The target is a MoaD/ThiS family protein from Bilophila, or possibly one domain of it: MLIEIRRFATLPPHTPENDRLDVAEGTTAGEAMHILNIRSAETLILVNGVHAGPDRILNDGDRLAFVPAAEAANS

The starting design is a 73-residue helical minibinder: SITVRKLKALLKELEGIDPNDPKKIEGVIKKLAKVLAKVWGVTEQEAFDFHMDVVPTKYQLASFLKALIQRFQ

This is the structural model for those sequences.
């Protein structure tokens, strides 16, 4: 199934992209995040614009967005 | 933190906006983009375009702001 991916600039890759991911039926948002190599501890997941947990099962055509949930570190 | 205070102020502003008033919702997204541009080291335009695409409605934006505030606290 095809999932639309939106990830904000500080996530790998470092720019916002309109991208698509082909995943098996029953794939969760957290599994998709892992496939994309995005760290879960510092990332908010939005499914169709609504905050969701990593256990959220995705449907074909869902819009999965990832947003950093931490301030950039200043050392 | 200063960022959390700014995000809470935006949520309060958003709560007072009519969900059928997309120009006022866009105004909140513009202010949010200014905050997030500094926090994440991106341009205001990139932050604005992203959030207009992902959370363009009052309900979606409010859900996002609440989640972000909780994570930053």
């Amino acid at each position: 199934m095809l999932i639309e991916i939106r990830r904000f600039a500080t996530l790998p890759p470092h720019t916002p992209e309109n991208d698509r991911l082909d995943v098996a039926e029953g794939t969760t948002a957290g599994e998709a995040m892992h496939i994309l190599n995005i760290r879960s501890a510092e990332t908010l997941i939005l499914v169709n614009g609504v905050h969701a947990g990593p256990d959220r099962i995705l449907n074909d055509g869902d819009r999965l967005a990832f947003v950093p949930a931490a301030e950039a570190a200043n050392s | 933190s200063i960022t959390v205070r700014k995000l809470k102020a935006l949520l309060k502003e958003l709560e007072g906006i009519d969900p059928n008033d997309p120009k006022k919702i866009e105004g909140v997204i513009k202010k949010l983009a200014k905050v997030l541009a500094k926090v994440w080291g991106v341009t205001e335009q990139e932050a604005f375009d992203f959030h207009m695409d992902v959370v363009p409605t009052k309900y979606q934006l409010a859900s996002f702001l609440k989640a972000l505030i909780q994570r930053f606290q």

The site runs across the target's strands, where F8, L44, L46 and V67 offer a hydrophobic surface bordered by R6 and R63, and continues toward its C-terminal tail. The binder's second, third and fourth helices cover this surface. All structures and outcomes here come from computer predictions, with no experimental check. Each mutant is built on the best design so far and compared with it.

The first mutant carries E46Y, and is predicted to bind far better than the starting design. The glutamate, in binder helix 3, only grazes the target's F8. Tyrosine packs against F8 and A9 and hydrogen bonds to the A9 backbone. A ring with a polar tip probably suits this mix of hydrophobic surface and exposed backbone. The swap stays.

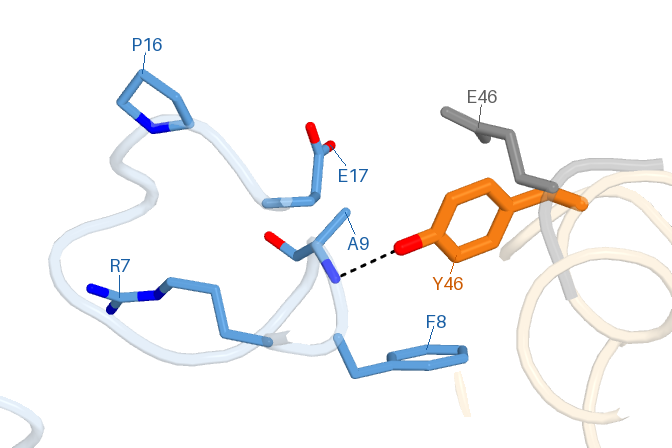
E46Y beside the target's R7, F8 and A9, with the old side chain in gray, the new one in orange and target residues in blue. Here and below, any dashes link polar atoms that lie close in one sampled model; only those that persist from model to model count as bonds in the text.

The short version for I2R+W40Y+R71M+F72A: likely better binding. In helix 2, Y40 keeps tryptophan's contacts with the target's F8 and P68, extends to A9 and the tail, and moves its hydrogen bond from the A70 backbone to that of P68. In helix 4, M71 trades a salt bridge with the target's E42 for packing, while A72 gives up phenylalanine's tail contacts. Position 2 has no steady contact either way. No swap can take sole credit, and all four carry forward.

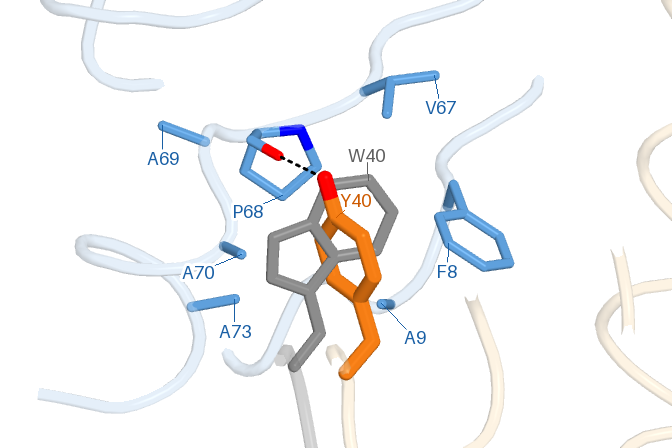
W40Y with the target's F8, A9, P68 and nearby residues.

For V54A, the predicted effect on affinity is strongly detrimental. The valine in helix 3 rests on the target's R6 and A65, whereas alanine merely brushes N48 and G49. Losing the branched side chain probably leaves a gap, so valine stays.

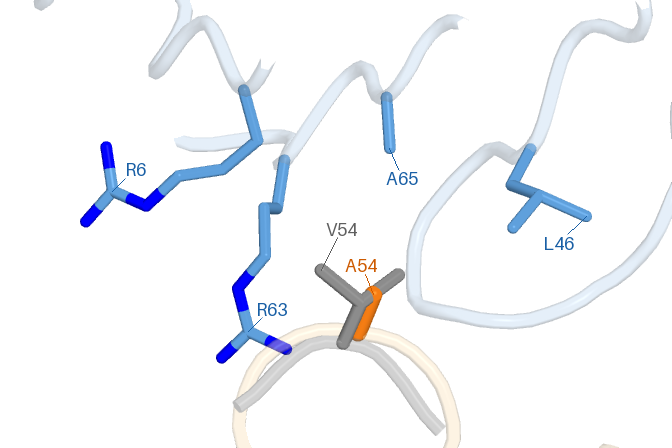
V54A with the target's R6, L46, R63 and A65.

With P22K+V39A, both in helix 2, predicted binding rises. Position 22 makes no steady target contact before or after. Position 39 loses a backbone hydrogen bond to the target's N74 and now just skims E71 and S75. Meanwhile, the binder's S1 and R2 gain hydrogen bonds to the backbone of the target's tail. Alanine may leave room for that arrangement, though the swaps are not tested apart. Both are kept.

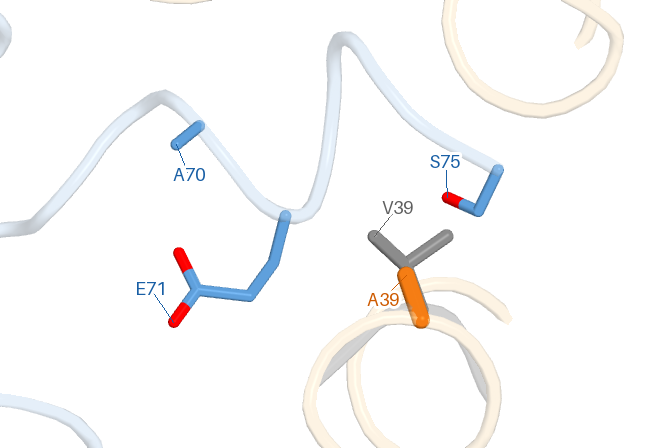
V39A near the target's A70, E71 and S75.

Mutant L7F+Y40R+F50I+F64A shows a large computed loss in affinity. The model cannot place it on the target with confidence, so its new contacts are unknown. The binder's L7 hardly touched the target, but Y40 and F50 flanked the target's F8, and F64 covered L44, L46 and V67. Removing those rings together plausibly dismantles the hydrophobic center.

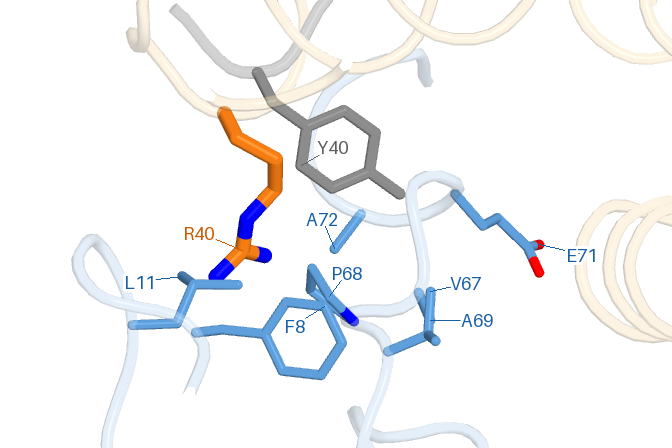
Y40R with the target's F8, P68, E71 and their neighbors.

The mutant with Y46W+F50L+D53E+L68M is expected to fall far short of the best design so far. Again, no reliable bound structure emerges. The swaps disturb Y46's backbone hydrogen bonds, F50's packing around the target's F8, D53's salt bridges to R6 and R63, and L68's contact with L44. Each looks conservative, but similar chemistry need not preserve fit.

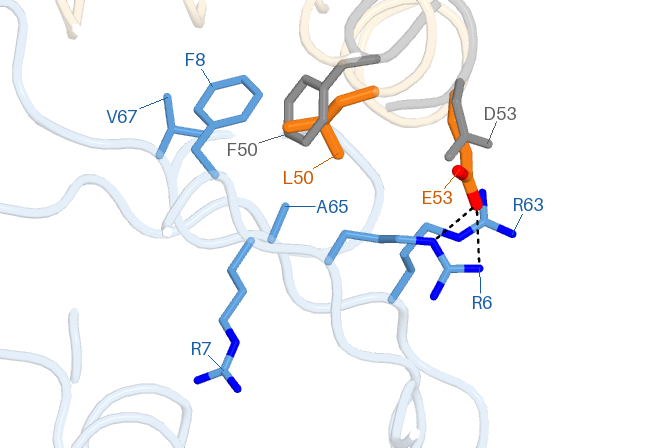
F50L+D53E with the target's R6, F8, R63 and surrounding residues.

For Y40A+Y46W, the verdict is likely much worse binding. Both positions still touch the target's F8, but alanine loses the contacts with A9, P68 and E71, and tryptophan does not reproduce the hydrogen bonds to the R7 and A9 backbone. The bonds from the binder's N-terminus to the tail also go. Touching F8 alone seems insufficient.

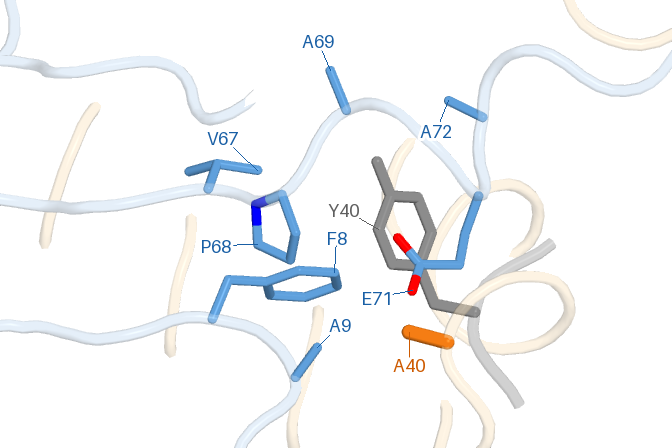
Y40A with the target's F8, A9, P68 and E71.

The expected effect of Y46Q on affinity is detrimental. Glutamine can form hydrogen bonds, yet here it misses the target's R7 and A9 backbone and scarcely reaches F8. The N-terminal bonds vanish too. Tyrosine's rigid ring probably both supplies packing and holds its hydroxyl in place.

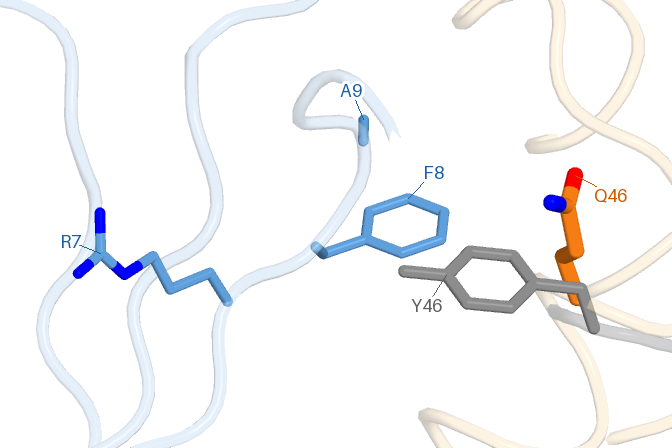
Y46Q beside the target's R7, F8 and A9.

Given L32N+H51Q+V55S+M71Q, modelled binding drops sharply. Q51 loses histidine's contact with the target's F8, and Q71 keeps L44 but leaves E42, T43 and A69. S55 adds a hydrogen bond to the target's G49 backbone, while the N-terminal bonds disappear. Position 32 has no steady contact, so any effect there is probably indirect. Together, these polar swaps appear to sacrifice too much packing.

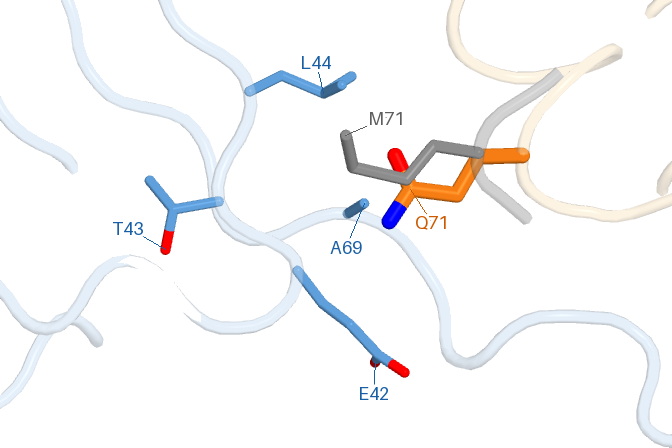
M71Q with the target's E42, T43, L44 and A69.

Mutant A39E comes out with a predicted loss in affinity. Glutamate packs on the target's A70 and restores the backbone bond to N74, and the binder's Y40 gains tail contacts. However, S1 and R2 let go of the tail. The larger side chain may favor a less useful tail position.

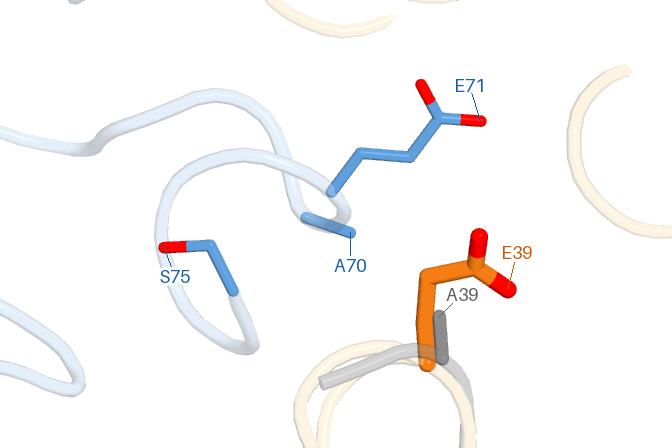
A39E near the target's A70, E71 and S75.

Carrying S1A+F64V, the binder is predicted to do far worse than the best design so far. Valine in helix 4 reaches only the target's L46, where phenylalanine also spanned L44 and V67. Alanine loses serine's bonds to the tail, and the binder's R2 and T3 lose theirs as well. Either swap could be responsible.

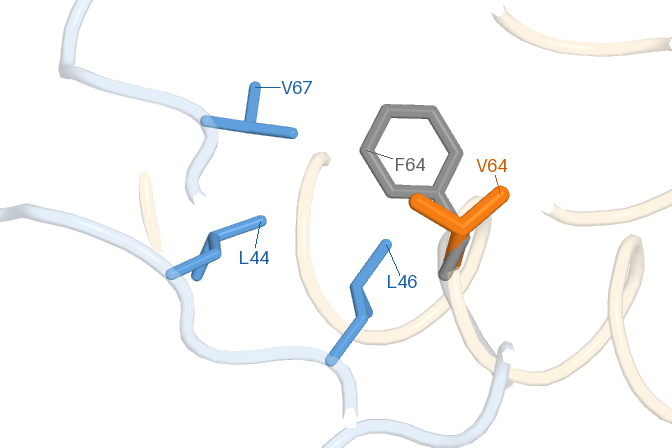
F64V with the target's L44, L46 and V67.

V54A comes up again, now alongside K22 and A39, and the short version is likely worse binding. Packing on the target's R6 and A65 gives way to a faint touch on G49. The penalty is smaller this time, but both backgrounds favor valine's bulk.

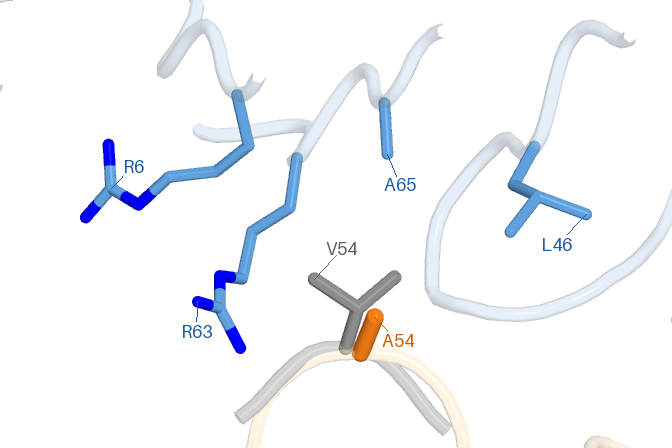
V54A in the newer background, with the target's R6, L46, R63 and A65.

For L68I, no real effect on affinity is expected. Isoleucine in helix 4 keeps the contacts with the target's L44 and A72 but drops A69, and the binder's F64 slips off L46. This spot seems to tolerate a reshaped hydrophobic side chain of the same size. With nothing gained, leucine stays.

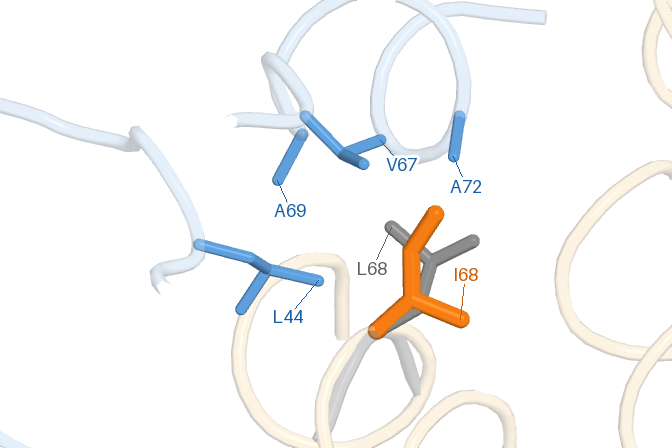
L68I with the target's L44, V67, A69 and A72.

With Y46W+S63Q, computed binding falls. Tryptophan packs on the target's F8 and A9 but lacks tyrosine's backbone hydrogen bonds. In helix 4, glutamine loses serine's contact with the target's V50 and its bond to the H51 backbone. Both larger residues seem to misplace their polar groups, though their separate costs are unknown.

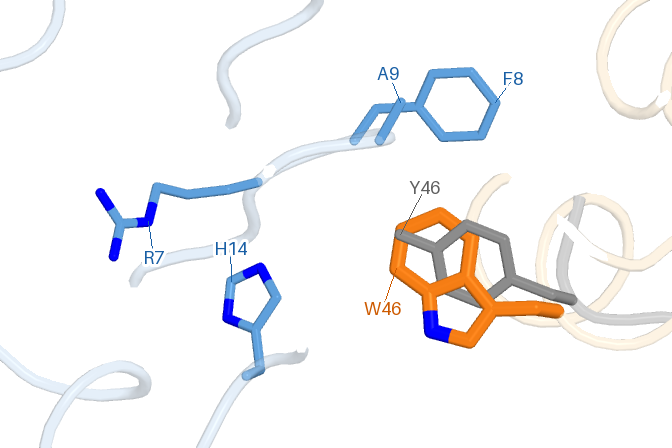
Y46W with the target's R7, F8, A9 and H14.

Mutant T3W gives a modelled loss in affinity. The threonine in helix 1 packs on the target's A72 and S75 and hydrogen bonds to S75. Tryptophan makes no lasting contact, and the binder's S1 and R2 detach too. It is probably too bulky for this close pairing of chain ends.

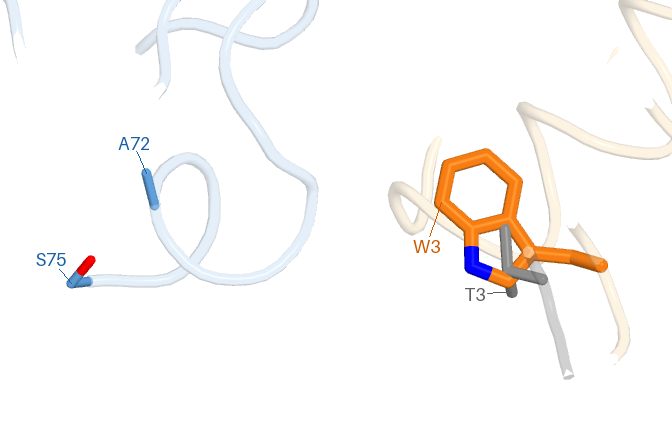
T3W near the target's A72 and S75.

The mutant bearing Y46E+A72M is predicted to underperform the best design so far. Back at position 46, glutamate only grazes the target's A9, without tyrosine's packing or hydrogen bonds. Methionine loses alanine's contacts with the target's A72 and A73, and the N-terminal bonds go. The result fits the earlier preference for tyrosine, but methionine may contribute.

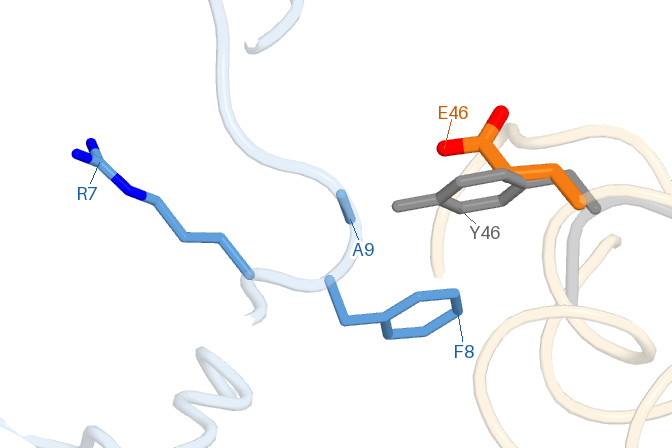
Y46E beside the target's R7, F8 and A9.

In short, A72K likely means much worse binding. Lysine at the end of helix 4 gains a hydrogen bond to the target's A69 backbone, but loses packing on the target's A72 and A73. The binder's N-terminal bonds also break. A long, charged side chain probably keeps the tail from settling close.

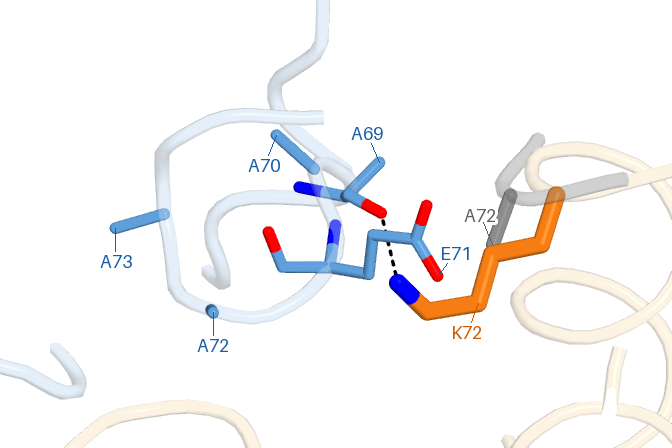
Binder swap A72K with target residues A69 through A73.

For S1T+L36F+Y40F+F50I, the computed effect on affinity is strongly detrimental. F36 adds a contact with the target's V67, but F40 leaves F8 and A9 and, without a hydroxyl, loses the bond to P68. I50 gives up the target's R7 and V67, and T1 and its neighbors release the tail. New packing on F8 from the binder's V54 and F64 apparently cannot compensate.

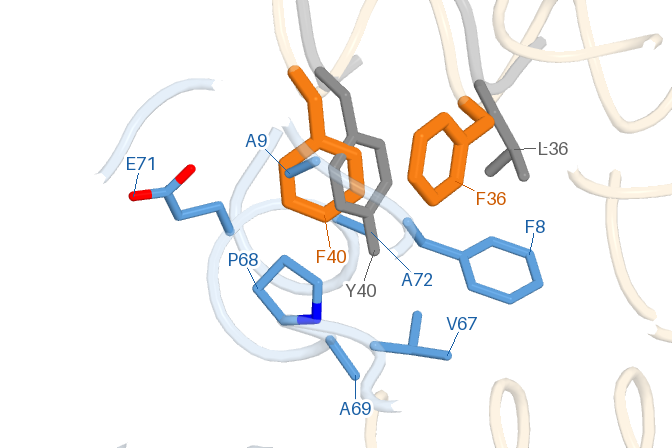
Y40F+L36F with the target's F8, V67, P68 and nearby residues.

Given A39L, predicted binding drops. Leucine packs on the target's A70, but the binder's S1 and R2 lose their tail bonds. Since glutamate behaves similarly, size looks a likelier cause than charge.

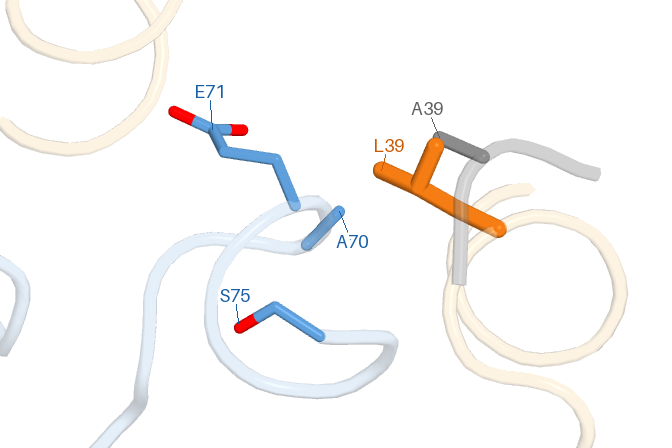
A39L near the target's A70, E71 and S75.

The best design overall carries I2R+P22K+V39A+W40Y+E46Y+R71M+F72A. It has a confidently modelled interface and is predicted to bind far better than the start: SRTVRKLKALLKELEGIDPNDKKKIEGVIKKLAKVLAKAYGVTEQYAFDFHMDVVPTKYQLASFLKALIQMAQ

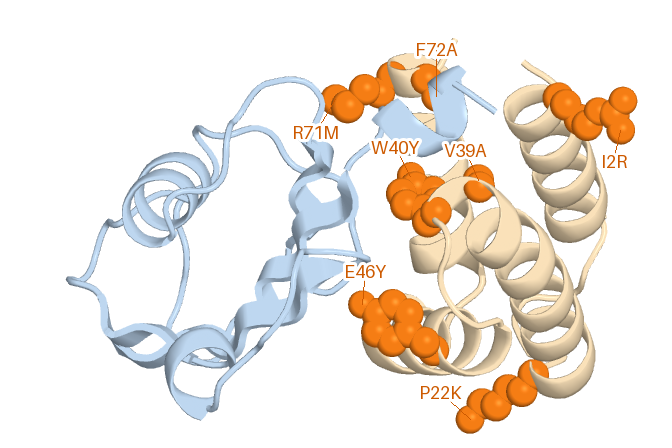
The final complex, with the target in pale blue, the binder in pale orange and side chains that differ from the start as orange spheres.

For this target, the predictions favor aromatic packing around its F8, combined with hydrogen bonds to the nearby backbone. Tyrosine at binder position 46 has the clearest support, beating both glutamate and glutamine in single swaps. Y40 plays a similar role at the target's P68, while F50 and F64 cover the hydrophobic strands, though these three are only changed in combinations. Position 54 favors valine over alanine, and 68 accepts leucine or isoleucine. Around the rim, the best design keeps D53 against the target's R6 and R63, S63 at its H51 backbone, and M71 on its L44.

Near the target's tail, the predictions favor small side chains: alanine at binder positions 39 and 72, and threonine at 3. The N-terminal bonds there deserve some caution, since they involve chain ends and vanish even after distant swaps. The changes that fare poorly, and look best avoided, are shrinking the central hydrophobic residues, replacing the interface tyrosines, and adding bulk beside the tail.